Ranking minibinder variants against glycine cleavage system H protein

The target is the glycine cleavage system H protein from Actinomycetes: MVRAALSDPVRAGPAHPGRRRGPGPRPRGDHRTVRATLPSVIPEDLRYTEAHEWVRELGDGVVRVGITDYAQQQLGDVVFVQLPAVGDSFAAGDALGEVESTKSVSDIYAPVPGEVIAVNDALEGSPELINSAAYDSGWMIDLRLAEGASALLDGLLDAAAYQQLTEGS

The starting minibinder is: PSPSERARDERHKTEILRMFAELEYLIEEEGKEVGEEVLEKLGKRILKFLEKPTPKIFKILKKMIEKLINN

In silico complex, binder last:
């Protein structure tokens, strides 16, 4: 999900007033030293994807999806979230929405096949909930799993495996 | 739209354009770093807003630009 946040860089460019040019005549961001990161929280009762989505089972074939604390740390301040509509269906690995920070745009991918039955409407006015409450009020969508897709949850990463993934970045 | 709604919409367009110009100035003259794709998408959203302004989109754009200016 947050591949763009793990890559560099950002451009800046001049303009004033009106538009003499589009954004960004100055190329490329600077070569960046990896900053010391704070430990991220990885709840033990969730499942995870390699794209930094978390999955919580809500029962009755429904799962809740968001991005991890690690992902929001890498993205930085979230300014916008684009989520799908209730009723949209996805295959596993389909891009279903986007998270935009001050630095980058990152896709959100469906962790398992399903139909969207709820979206977190609070993120339209308060996208920073992803930063402050990634696993709670920062949730993004609820999916009703496609028939037989419950077994696919076993293929997702547990917390220990996800922790190892974040340590190798 | 009513005349009062048109007047509000013109104020909103003017404010968004002023805020975007401030952001562009900070990027170009002060070296503020904003993701290239982020800025591109913002610009497209602003153009769409200018064609069909609503108070809802105004609030969203204002918040986005403020966060970018102040990061």

Every structure and binding effect described here is computed rather than measured.

Tighter or looser binding after the binder edits E37→D and K63→R? Looser, by prediction. E37 rests against target V105, which the shorter aspartate only grazes. R63 hydrogen-bonds to the target backbone at E124, where lysine bonded at G125, and the binder shifts. Either edit could be responsible, and the starting design remains the incumbent, the best so far.

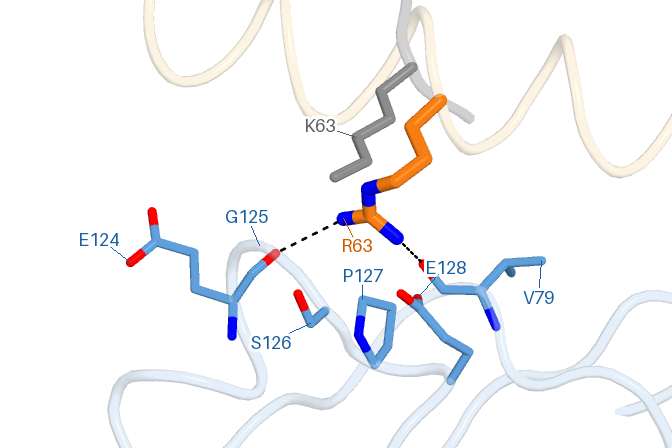
K63→R near target E124 and G125, with the old side chain gray, the new one orange and target residues blue. In every panel, a dashed line is a polar contact in that particular model; the text goes by what most predictions agree on, which may be fewer bonds.

If the K56→R variant were made, would it lose its grip? No, its predicted grip tightens. On the binder's third helix, arginine keeps lysine's salt bridge to target E124 and also packs against that residue, perhaps thanks to its broad, flat tip. R56 is carried forward.

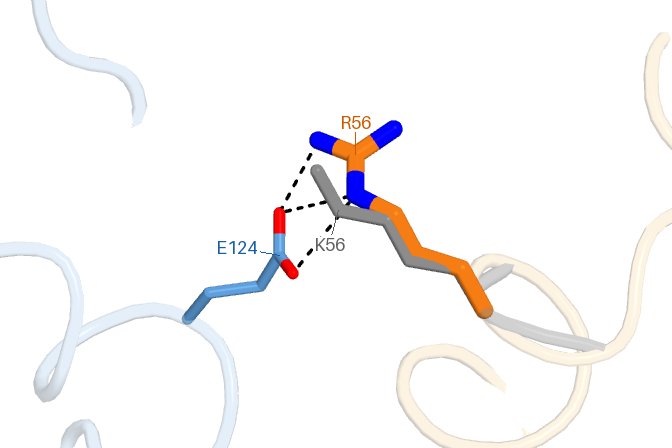
K56→R beside target E124, with the old binder laid onto the new pose.

What is the expected outcome of L47→E? Probably much weaker binding. L47, on the second helix, lies against target L6, and the variant finds no reliable pose. Trading an oily contact for a charge may be too costly in this sequence.

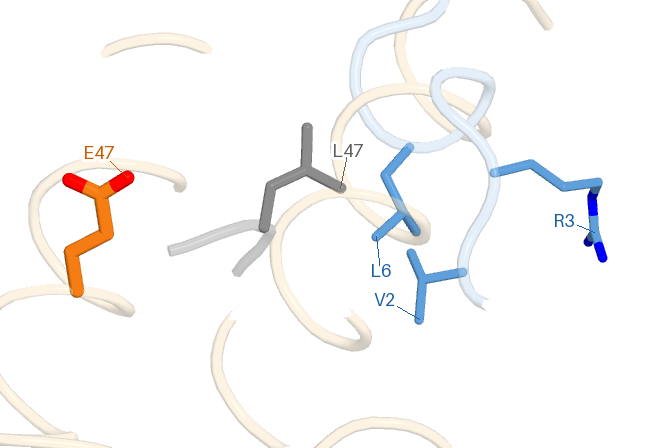
L47→E on the incumbent's pose, near target V2, R3 and L6.

Tighter or looser after G43→E and K67→L? Far looser, in the model. G43 on the second helix only brushes target L6, while K67 on the third leans on target V79 and forms a salt bridge with target E128. The variant cannot be placed with confidence, and this round cannot separate the edits.

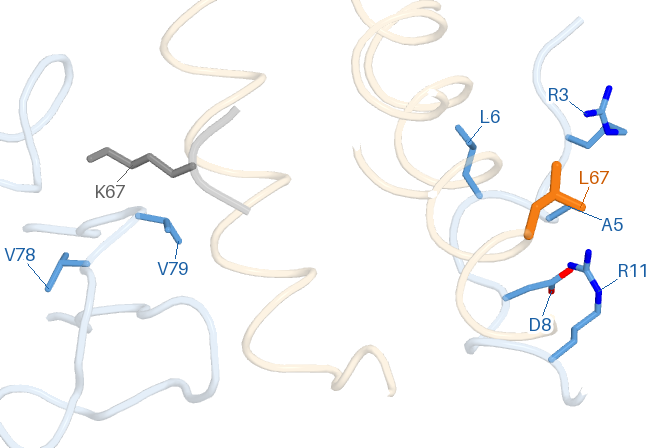
K67→L on the incumbent's pose, with target V78 and V79 among the residues drawn.

Would a variant with K63→E and N71→Q lose its hold? Yes, its predicted hold loosens greatly, with no dependable pose. In the incumbent, K63 bonds to the backbone of target G125 and pairs with target E128, which glutamate could repel. The binder's terminal N71 hydrogen-bonds to target T102, so lengthening it may matter too.

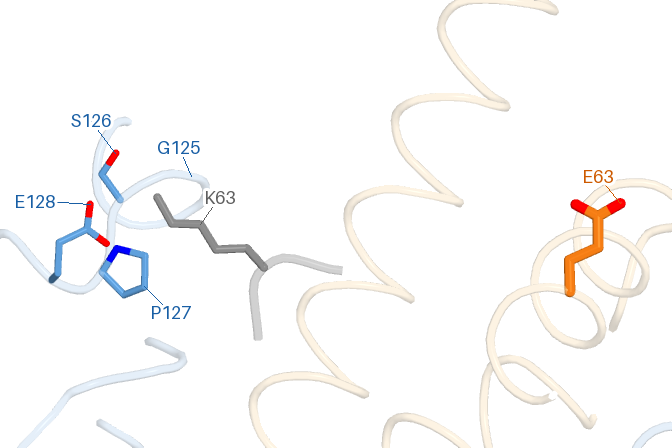
K63→E on the incumbent's pose, near target G125 and E128.

What should we expect from G43→E alone? Probably greatly diminished binding. Again no clear pose emerges, so this edit does harm without any change at position 67. Glycine has no side chain, and its spot beside target L6 may not accommodate a long, charged one.

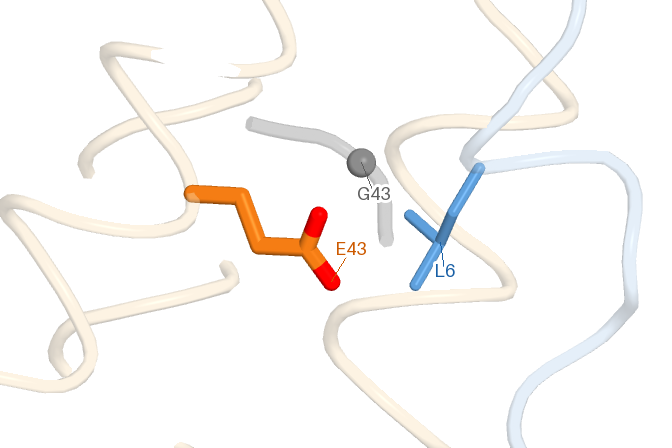
G43→E on the incumbent's pose, beside target L6.

Tighter or looser with only K67→L? Much looser, the prediction says. Leucine gives up target V79 and the bridge to target E128, settling against target D77 and T102. As the binder moves, its I60 loses target E124 and its K63 loses target G125. In this sequence, the lysine's charge may help hold the third helix in position.

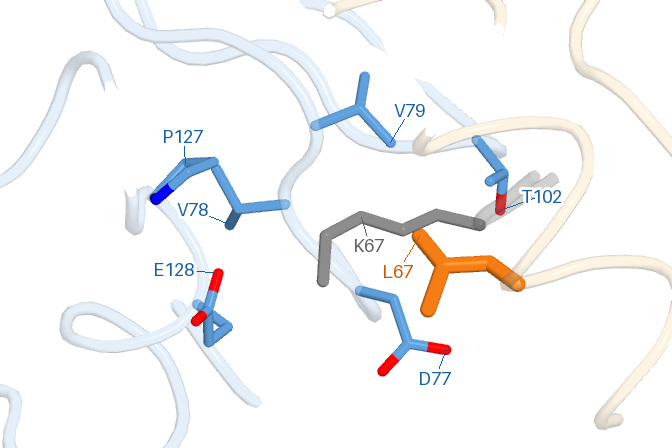
K67→L among target D77, V79, T102 and E128.

Would E24→L with E28→Y cost the binder its grip? Yes, the modelled grip is far weaker, and no convincing pose remains. Both sit on the first helix, where E24 just skims target A5 and E28 has no lasting target contact. Those contacts do not explain so large a loss.

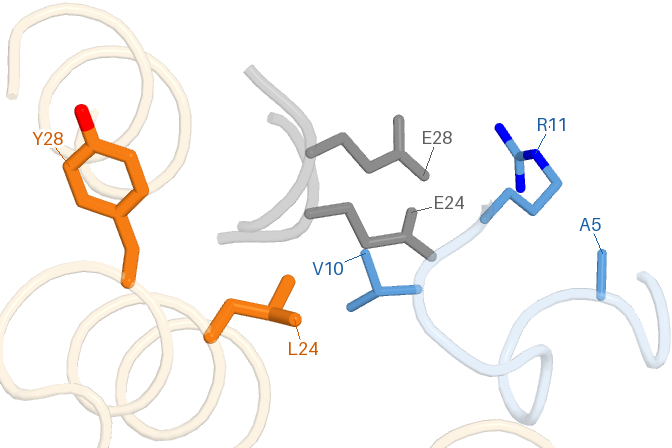
E24→L and E28→Y on the incumbent's pose, with target A5, V10 and R11.

What is the expected effect of L50→V? Probably much poorer binding. L50, on the second helix, scarcely reaches target V2, and valine makes no steady contact. The binder shifts, and its K63 loses the bridge to target E128. Valine suits helices less well than leucine, so the damage may be indirect.

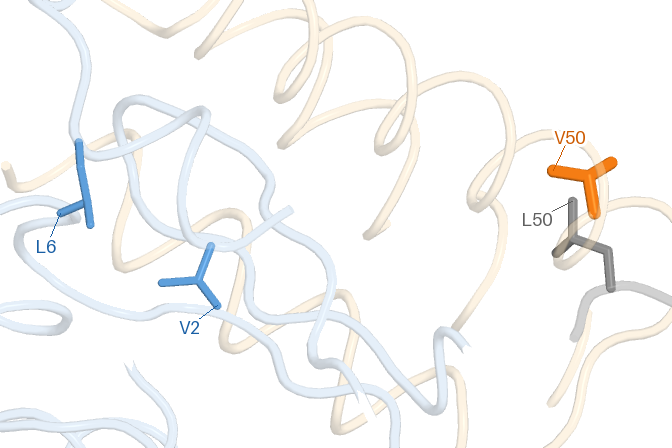
L50→V with target V2 and L6.

Tighter or looser after K41→N and M64→F? Far looser, as computed, with no trustworthy pose. K41 on the second helix pairs with target E98 and lies along target V105, while M64 on the third covers target V79 and F80. Asparagine cannot form the salt bridge and a rigid ring may crowd the patch, but neither edit is tested alone.

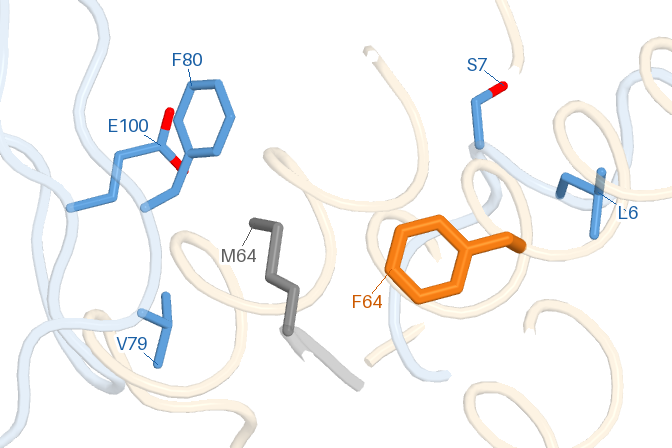
M64→F on the incumbent's pose, near target V79, F80 and E100.

If L47→E and M64→Q were made together, would the grip slip? No, it is predicted to tighten. E47 keeps only a glancing contact with target L6, while Q64 covers target V79 and F80 as methionine did. In the shifted pose, binder K67 gains target P127 and binder L68 gains target V79. Since L47→E alone does badly, glutamine probably makes the difference, by itself or in combination. Both edits join the incumbent.

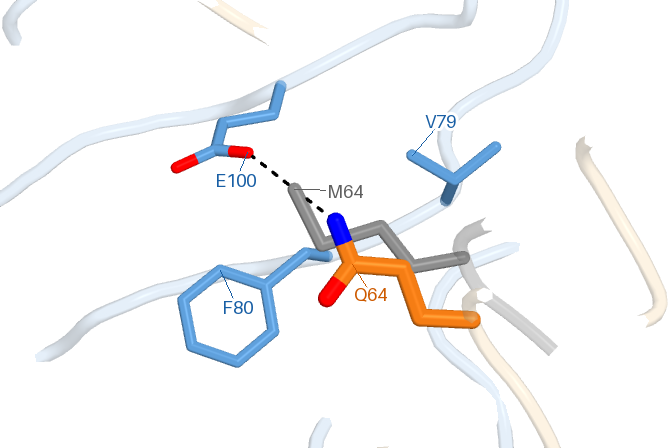
M64→Q with target V79, F80 and E100.

What is the expected outcome of Q64→S? Probably a steep drop in binding. Serine hardly reaches target V79 and F80, where glutamine sits snugly. Both side chains are polar, which suggests that length is what this position is missing.

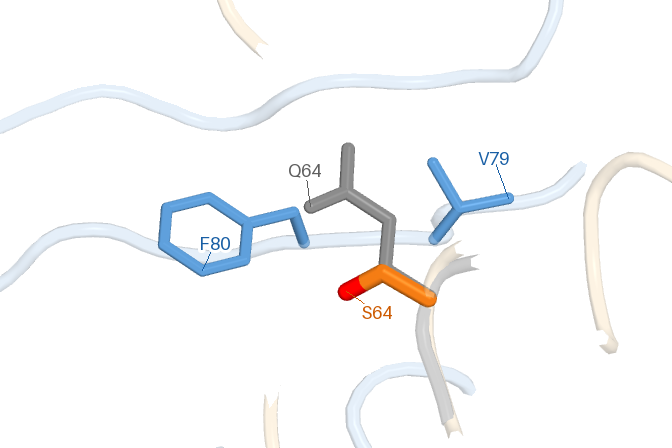
Q64→S beside target V79 and F80, with the old binder laid onto the new pose.

Tighter or looser after F20→D and E40→D? Much looser, by prediction. F20 on the first helix presses on target V2, whereas aspartate merely brushes target R11. On the second helix, position 40 loses a faint contact with target A5, and elsewhere binder Q64 leaves target V79. Losing the hydrophobic ring is a plausible cause, though not an isolated one.

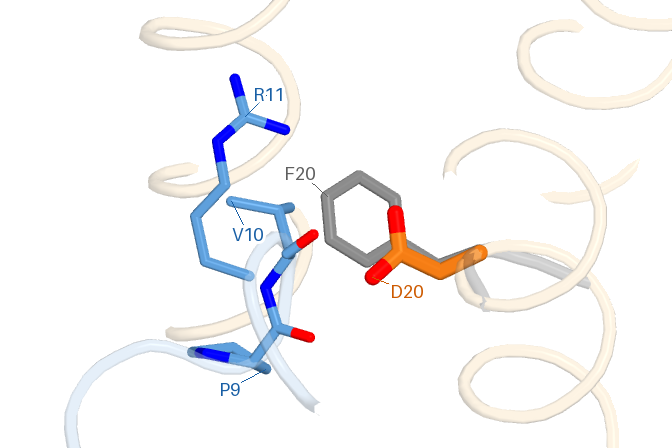
F20→D near target R11, with the old binder laid onto the new pose.

Would E37→D with I60→G loosen the binder's hold? Yes, greatly, according to the model, which finds no reliable pose. E37 normally meets target V105, and I60 on the third helix nestles against target F80 and E124. Glycine removes that side chain and tends to destabilize helices, although the shorter acid may share the blame.

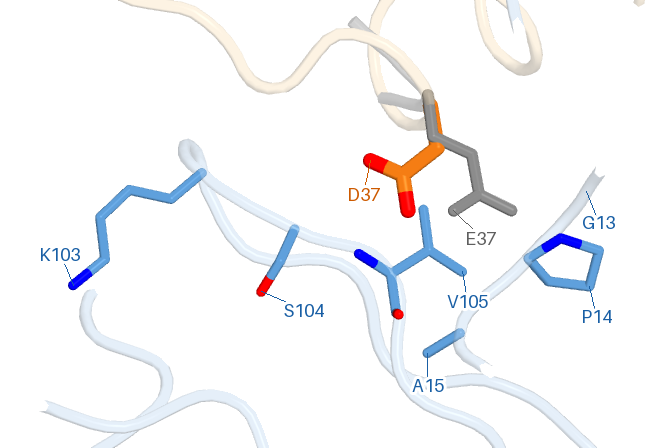
E37→D on the incumbent's pose, near target K103, S104 and V105.

What should we expect from L68→M? Probably about the same binding. Near the end of the third helix, methionine keeps leucine's contact with target V79 but drops target T102. Binder K67 trades target P127 for a hydrogen bond to the backbone of target V78. These changes may cancel, and the incumbent keeps L68.

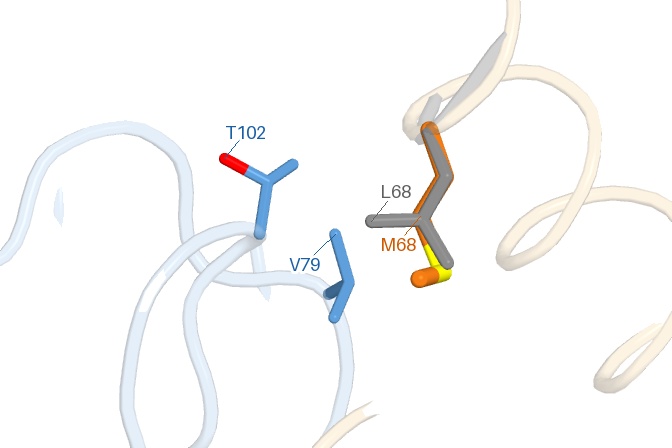
L68→M beside target V79 and T102, with the old binder laid onto the new pose.

Tighter or looser after K67→L on the present incumbent? Far tighter, in the prediction. Leucine forfeits the bridge to target E128 but now stays on target V79 and P127, nonpolar partners that suit it. Binder K63 gains packing against target G125 and P127. The same edit does badly before E47 and Q64 arrive, so that pair may position the helix for leucine to fit. L67 is carried forward.

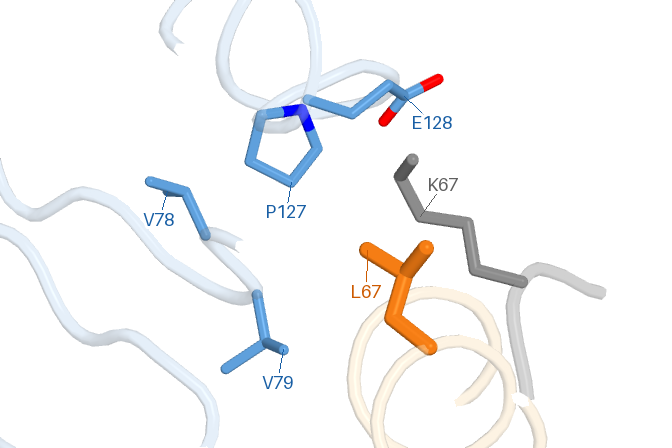
K67→L with target V79, P127 and E128.

Would a variant with E28→D and L67→P lose its grip? Yes, the computed grip weakens sharply, and no clear pose survives. E28 has no steady target partner, but L67 sits on target V79 and P127. Proline lacks the backbone hydrogen a helix needs, making it the likelier culprit, though this round does not prove that.

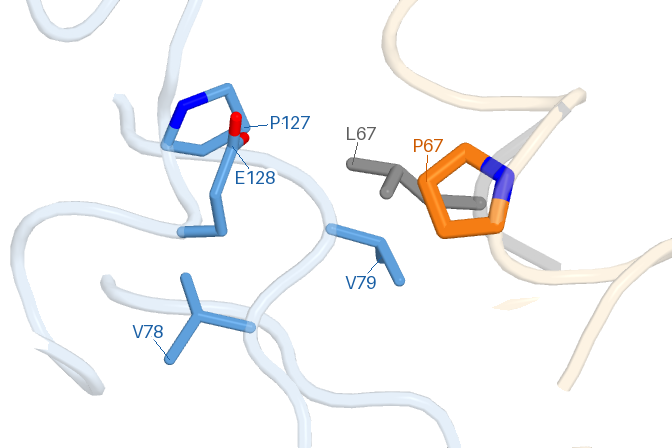
L67→P on the incumbent's pose, near target V79 and P127.

What is the expected outcome of L67→K with N71→Q? Probably diminished binding. Lysine restores the bridge to target E128, and position 71 moves from target D77 to a hydrogen bond with target T102. However, binder positions 63 and 67 both lose target P127, and that packing may be worth more than the polar gains. The incumbent stands.

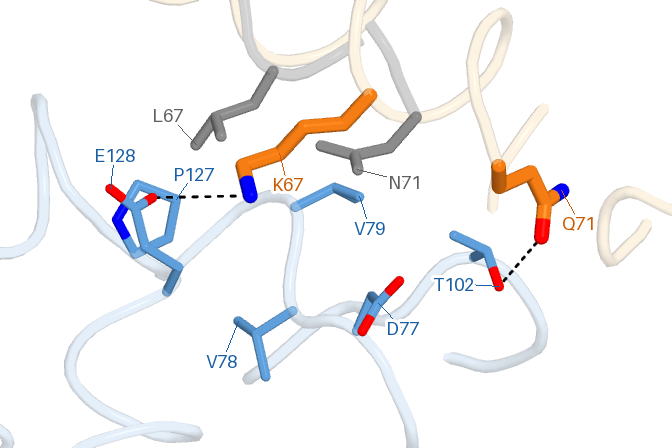
L67→K and N71→Q with target D77, V79, T102, P127 and E128.

The best design overall carries L47→E, K56→R, M64→Q and K67→L. It has a confidently modelled interface and is predicted to bind far better than the start: PSPSERARDERHKTEILRMFAELEYLIEEEGKEVGEEVLEKLGKRIEKFLEKPTPRIFKILKKQIELLINN

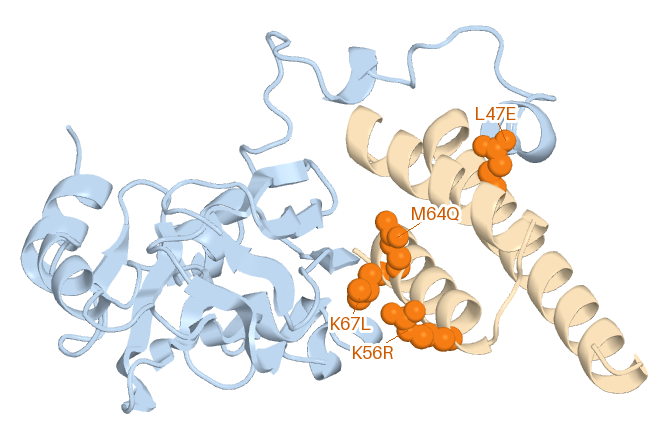
The whole final complex, with the target pale blue, the binder pale orange and side chains that differ from the start as orange spheres.

The predictions favor a binder whose third helix covers target V79, F80 and P127. That means hydrophobic side chains at binder positions 60, 67 and 68, and one with glutamine's reach at 64. Positive charges border this patch: binder R56 pairs with target E124, K63 with target E128, K41 with target E98 and R45 with target E100. Binder G35, E37 and V38 meet the target's stretch from T102 to V105, while binder L17, F20 and I46 gather on target L6. Several of these contacts are never tested individually.

The predictions argue against glutamate at binder position 43, valine at 50 and serine at 64. Paired edits also caution, less directly, against reversing the charge at 63, stripping the large side chains from 20 or 60, and putting proline at 67. Context matters throughout: leucine at 67 is favored only with E47 and Q64 in place, so an edit is best judged in the sequence that will carry it.